# Swapping side chains on a nanobody against an MTH538 TIR-like domain

The target is an MTH538 TIR-like domain from the Bacteroidota/Chlorobiota group: MANRKNVFLSHHSVDEHQIGKLKALLGRKGYEIRNSSIDSTKPNNATSPDYIKSILRPLINWAGTFVCIIGKDTATREWVNWEIKQAHLQGKHIVGVFAHGASDADVPENLNKYGHSLVKWTGDNLINAIEGDTKWCNDDGTSRPNFSGILRSTC

The starting nanobody, numbered sequentially along its chain: QVQLVESGGGLVQAGGSLRLSCAASGSTSGIDLMGWYRQAPGKQRDFLAVILREGYTDYADSVKGRFTISRDNAKNTAYLQMNSLKVEDTAVYYCAAFFTSGRLRSYWGQGTQVTVSS

Structure prediction before any mutation:
Amino acid sequence: MANRKNVFLSHHSVDEHQIGKLKALLGRKGYEIRNSSIDSTKPNNATSPDYIKSILRPLINWAGTFVCIIGKDTATREWVNWEIKQAHLQGKHIVGVFAHGASDADVPENLNKYGHSLVKWTGDNLINAIEGDTKWCNDDGTSRPNFSGILRSTC
Amino acid sequence: QVQLVESGGGLVQAGGSLRLSCAASGSTSGIDLMGWYRQAPGKQRDFLAVILREGYTDYADSVKGRFTISRDNAKNTAYLQMNSLKVEDTAVYYCAAFFTSGRLRSYWGQGTQVTVSS
Repeated sequence: MANRKNVFLSHHSVDEHQIGKLKALLGRKGYEIRNSSIDSTKPNNATSPDYIKSILRPLINWAGTFVCIIGKDTATREWVNWEIKQAHLQGKHIVGVFAHGASDADVPENLNKYGHSLVKWTGDNLINAIEGDTKWCNDDGTSRPNFSGILRSTC
Repeated sequence: QVQLVESGGGLVQAGGSLRLSCAASGSTSGIDLMGWYRQAPGKQRDFLAVILREGYTDYADSVKGRFTISRDNAKNTAYLQMNSLKVEDTAVYYCAAFFTSGRLRSYWGQGTQVTVSS
């Protein structure tokens, strides 16, 4: 099992300031962080989906915990869903967290299917989720219905 | 800036082997991934293999079991061991290095020709 302290942050539309705060918090707690902001709407030099996937798979594999930062941008939804499914197929602990301004409607389908935890953006919520907590919450912190086969707890 | 120099290409008979090397120089401390790609005339550049600094790898299905990527982090060098070569492996082979902190950035070598004859 990969080191739980190795964290991959999936963030495609979230403000750099919010990401910086999160990385600072996690760094102070001893987590190693890798993140990639891939602009799938803009071609780069070798820009097939297979090229981008070849980069993401080993990064996700290095992580013990996959964190999906839920934002309002729907243009990256297919990539976010692919990343979550890849993390699931690799047996990773999968955490969702609502970025500022995000709501229940922004939750990716594959997070609903495969996520182990979904929490509001607070340092305690995120740390507890990374450490194995399985709280399944709405954007306002109330308990979210669980229609999956995954064991999830109330908020 | 990062510069990548490929070597080890050439002519080889089908069934044979080649080992490609890619030495990175310059501002290399941030390279997370190194990878190998190829492009045959008139075709798109194909992914072959990639390796993370910690040794995690991914391979294209078409080369899995025949090609092995490795790297020497102290030398900032990636290697591609190519076994059981086929005529369809004939292409220009490119090395790439990726910085994955923040926005993805990539650097590419000029390529090395591999020709597999029957």

Every structure and binding effect here is computed, and none is measured.

1. Do V50H and R103G together reduce the binder's predicted affinity for the target? Yes, they reduce it. In the starting design, V50 in CDR2 rests against the target's P58, while R103 in CDR3 only grazes the target's S37. The variant has no reliable modelled placement. A larger, polar histidine may sit badly against proline, but the two effects can't be separated.

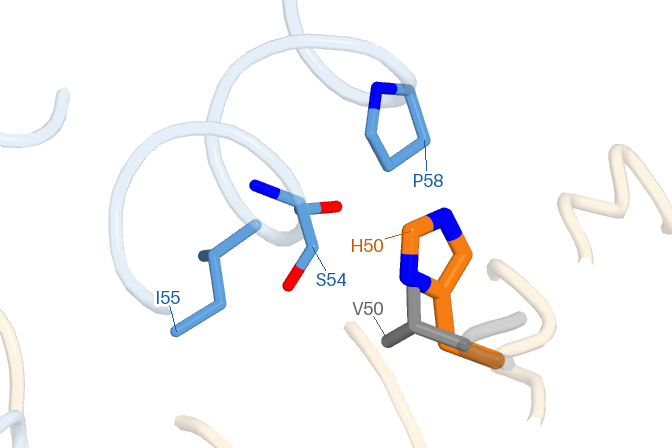
V50H near target residues S54, I55 and P58, with the old side chain gray, the new one orange and the target's residues blue. Dashes in these pictures mark polar contacts in a single prediction; some don't hold up in repeat predictions, and the text doesn't count them.

2. Do S101D and R103I, both in CDR3, strengthen or weaken the modelled complex? They strengthen it. S101 only brushes the target's K23 and N35, whereas D101 forms a salt bridge with K23. I103, like the arginine before it, makes little contact, and the binder's L33 slips off the target's P58. The new charge pair is a plausible source of the gain, though this step doesn't isolate it. Both swaps enter the parent sequence, the best design so far.

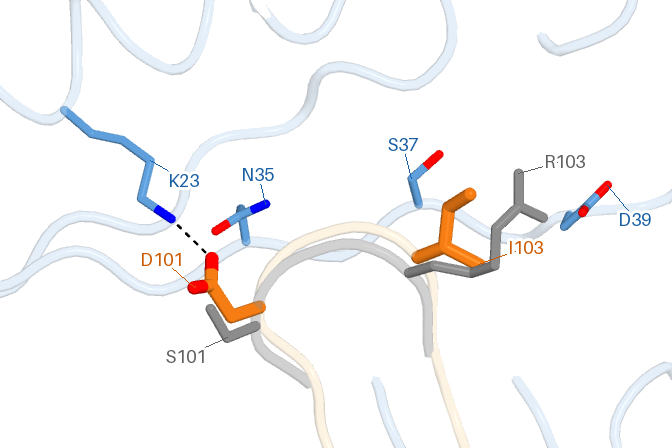
S101D and R103I with target residues K23, N35, S37 and D39.

3. How does F98L alter the way the binder recognises the target? Predicted recognition is about the same. F98 in CDR3 lies against the target's Y51 and I55, and the smaller leucine keeps only I55. The binder's L104 also loses a backbone hydrogen bond to the target's S37. Neither loss seems to cost much, and the parent keeps F98.

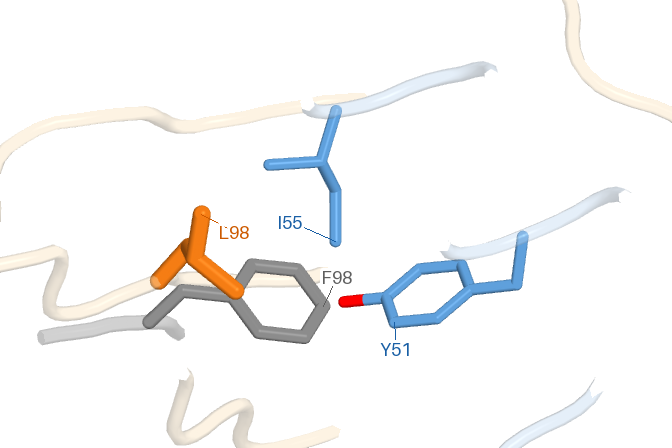
F98L beside target residues Y51 and I55.

4. Is G102E predicted to reduce affinity? Yes, it is. G102 in CDR3 makes a backbone-to-backbone hydrogen bond with the target's S37. Glutamate still bonds to S37 and the binder's L33 regains the target's P58, but the binder loses D101's salt bridge and L104's backbone bond. Adding a side chain where glycine has none may unsettle the loop, so G102 stays.

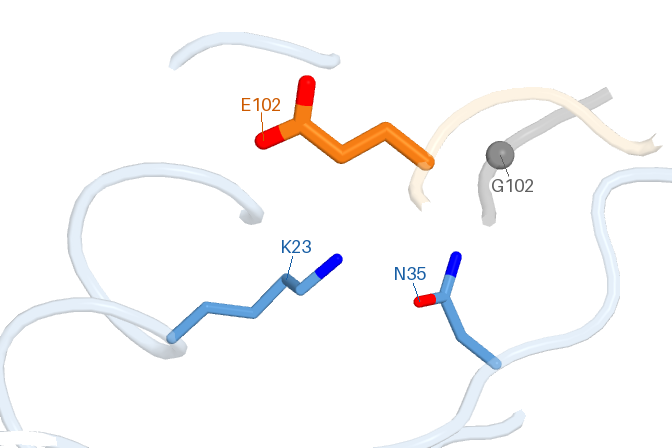
G102E with target residues K23 and N35.

5. Does V50D strengthen or weaken the predicted complex? It weakens it greatly. Valine offers the target's P58 a small nonpolar surface, and with aspartate there is no convincing docked structure. Burying a charge against proline is probably costly, which fits the result with polar histidine in step 1. The swap is dropped.

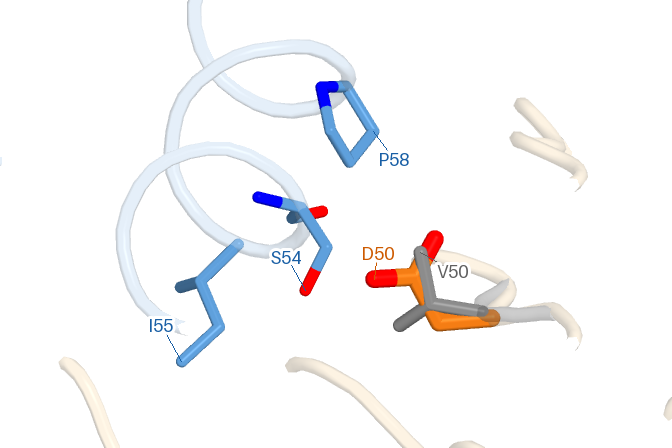
V50D laid onto the earlier design's pose, with target residues S54, I55 and P58.

6. How does D101L alter modelled recognition? Recognition worsens. Leucine can't form aspartate's salt bridge to the target's K23 and merely skims the target's N35. This single swap suggests that D101 contributes to the gain in step 2, and the parent keeps it.

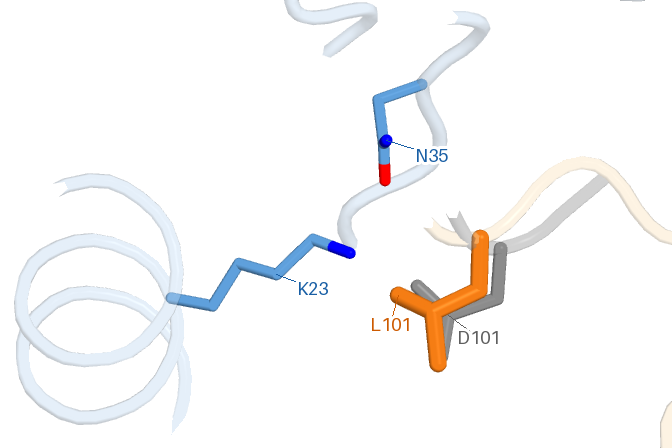
D101L near target residues K23 and N35.

7. Do D58G and G102L reduce computed affinity? Yes, they reduce it. D58 in CDR2 pairs with the target's R57 and G102 bonds to the target's S37, but neither replacement holds a lasting contact. The binder's L104 loses its backbone bond too, while its Y56 picks up the target's M1. Either swap could explain the decline, and neither is kept.

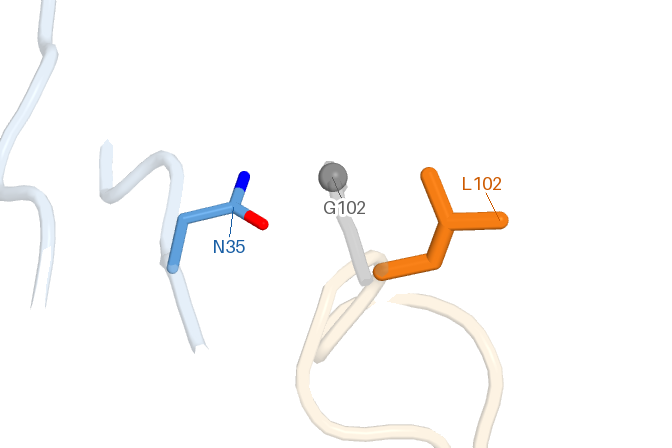
G102L beside target residue N35.

8. Do E54L and G102L strengthen or weaken the modelled complex? They weaken it sharply. E54 in CDR2 forms a salt bridge with the target's R34 and leans on its W62, despite lying near a like charge, the target's E32. Leucine removes the attraction along with the repulsion, and G102 again gains a side chain. With no dependable pose, the damage can't be apportioned, and the parent stands.

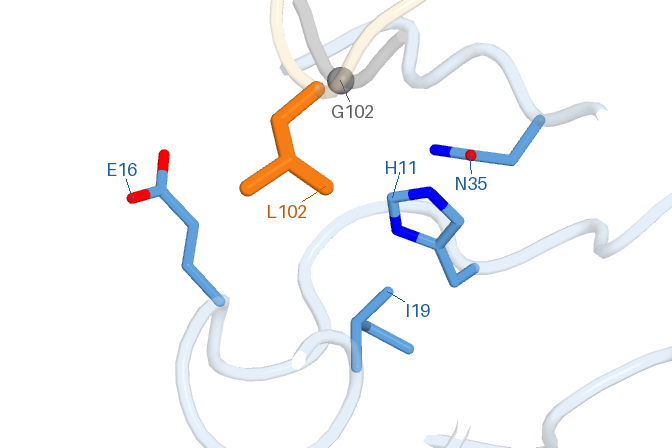
G102L with target residues H11, E16, I19 and N35.

9. How does L52T alter predicted recognition? Recognition becomes much worse. L52 in CDR2 nestles among the target's R34, P58, L59 and W62, and the threonine variant finds no clear way to dock. A shorter, more polar side chain probably leaves this largely hydrophobic patch underfilled. L52 stays.

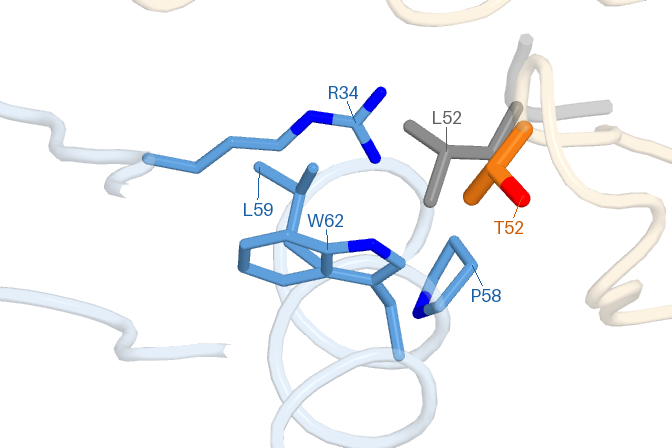
L52T among target residues R34, P58, L59 and W62.

10. Are R53W and T100L expected to reduce affinity? Yes, even though both new residues make more contact. W53 in CDR2 settles against the target's R34, which R53 hardly reaches. L100 in CDR3 adds the target's I55 to threonine's contact with L59. However, the binder's D32 and L52 stop packing against R34, and D101 loses its salt bridge. The added bulk may displace these neighbours, though either swap could be responsible. Both are discarded.

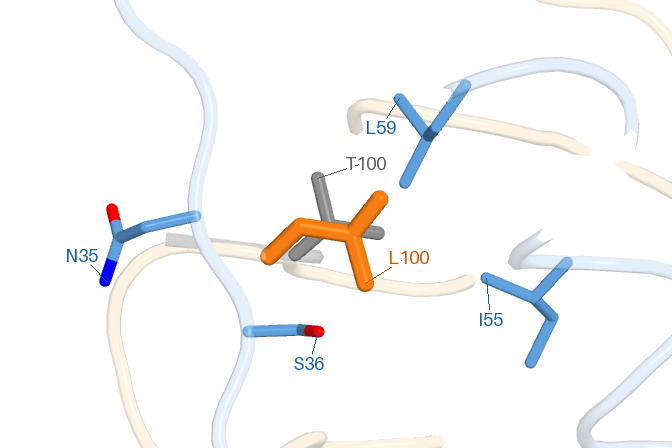
T100L with target residues N35, S36, I55 and L59.

11. Do D32W and Y56M strengthen or weaken the computed complex? They weaken it severely, leaving no trustworthy pose. In the parent, D32 in CDR1 forms a salt bridge with the target's R34, and Y56 in CDR2 covers the target's N61 and W62. Losing the charge, the flat ring or both could matter. The parent is unchanged.

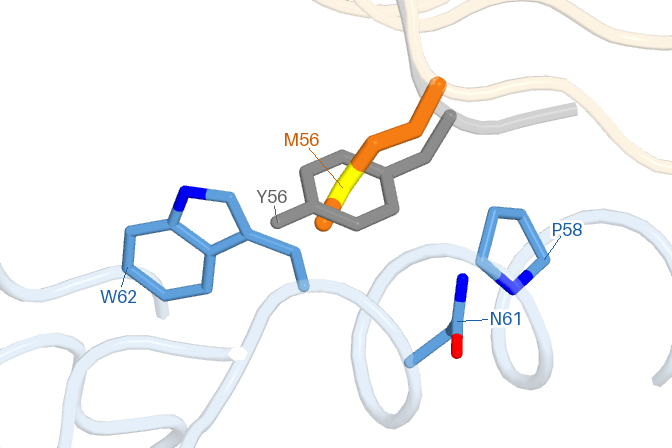
Y56M near target residues P58, N61 and W62.

12. How do L52N and Y56L alter modelled recognition? Recognition worsens greatly, and the binder's placement is again uncertain. Both original residues touch the target's W62. Asparagine brings a polar group to the hydrophobic patch, echoing step 9, so it may account for the drop without any effect from Y56L. Neither swap carries forward.

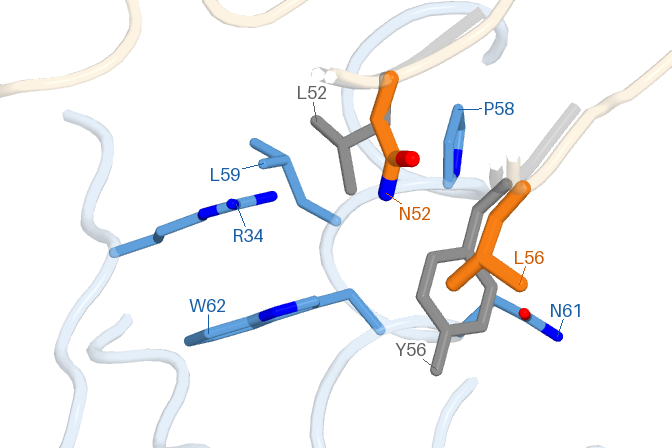
L52N and Y56L with target residues R34, P58, L59, N61 and W62.

13. Does D101E reduce predicted affinity? No, it leaves it roughly as is. The longer glutamate only brushes the target's K23 and N35, without aspartate's salt bridge. Since leucine fares worse here, a negative charge near K23 may matter more than a precise pairing. The parent retains D101.

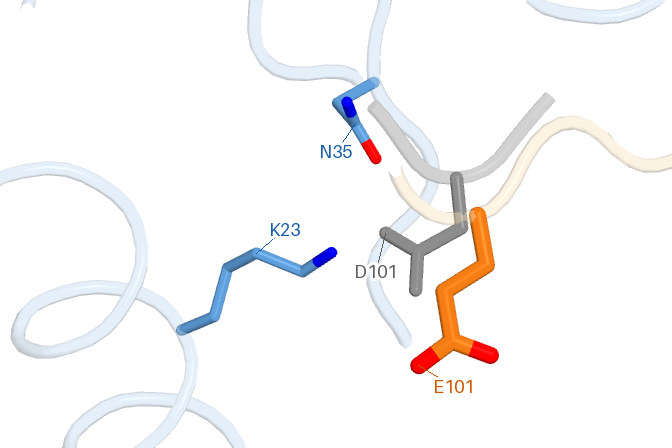
D101E beside target residues K23 and N35.

14. Does S106R strengthen or weaken the modelled complex? It weakens it greatly. S106 in CDR3 makes only glancing contact with the target's A46 and Y51, yet the arginine variant has no reliable pose. The contacts don't explain so large an effect, though a long, charged side chain may not fit. Serine stays.

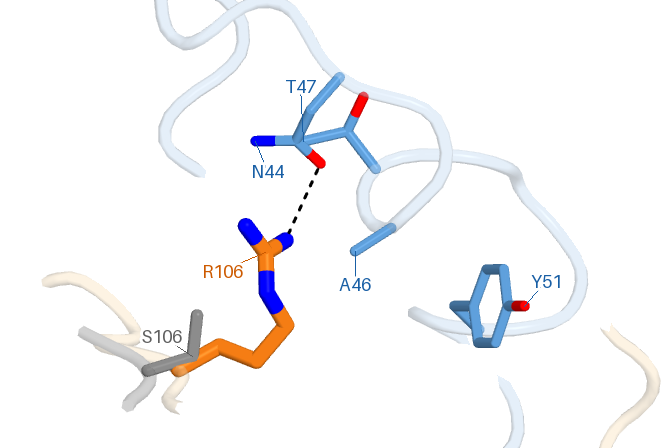
S106R with target residues N44, A46, T47 and Y51.

15. How does T100V alter predicted recognition? Recognition improves greatly. Valine replaces threonine's hydroxyl with a methyl group, keeping the target's L59 and adding its I38. The binder's G102 gains hydrogen bonds to the target's N35 and S37, and its L33 returns to the target's P58. Meanwhile L33 leaves the target's I55, D32 loses its packing against the target's R34, and L104 loses its backbone bond. A nonpolar residue of threonine's size probably seats the loop better, without the bulk that leucine brings in step 10. The swap is kept.

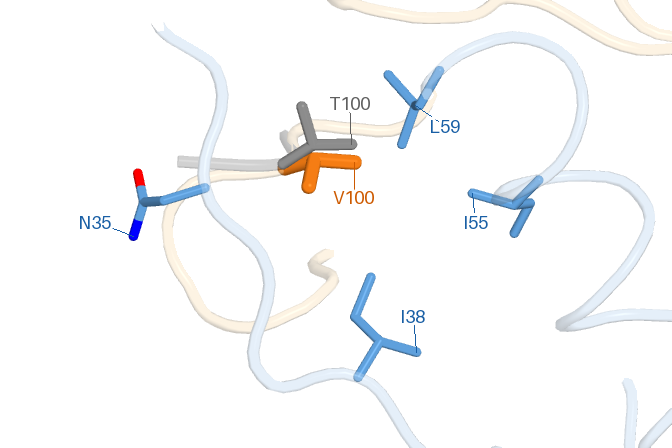
T100V among target residues N35, I38, I55 and L59.

The best design overall carries T100V, S101D and R103I, and is predicted to bind far better than the start, with a confidently modelled interface: QVQLVESGGGLVQAGGSLRLSCAASGSTSGIDLMGWYRQAPGKQRDFLAVILREGYTDYADSVKGRFTISRDNAKNTAYLQMNSLKVEDTAVYYCAAFFVDGILRSYWGQGTQVTVSS

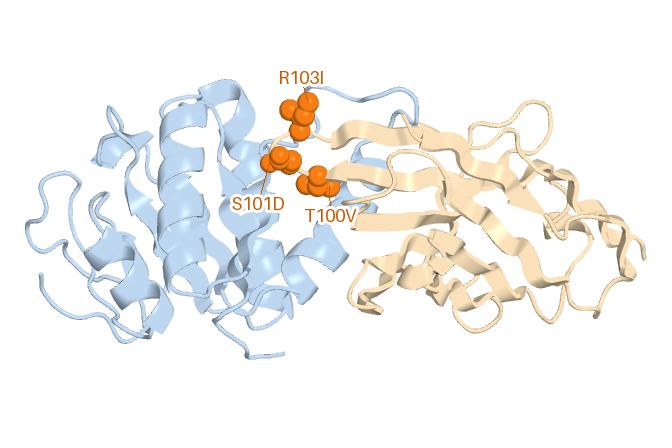
The whole final complex, with the target pale blue, the binder pale orange and side chains that differ from the start as orange spheres.

So what does this target want? The predictions favor well-fitted nonpolar side chains over its I38, I55, P58, L59 and W62. The clearest evidence is for the binder's L52 and compact V100, with L33, Y56 and L104 adding cover. The binder's Y37, F98 and W108 meet the target's Y51, although leucine is tolerated at 98.

They also favor acidic binder residues facing the target's positive charges: D101 or E101 near K23, D32 and E54 at R34, and D58 at R57. Only position 101 is varied alone, so the case for the others, as for Y56, is less certain. Glycine is favored at binder position 102, where the backbone bonds to the target's N35 and S37.

The predictions argue against polar or charged residues at binder positions 50 and 52, leucine at 101, glutamate or leucine at 102, and arginine at 106. Extra bulk at 53 and 100 together also fares poorly, so a new contact is best judged alongside what its neighbours lose.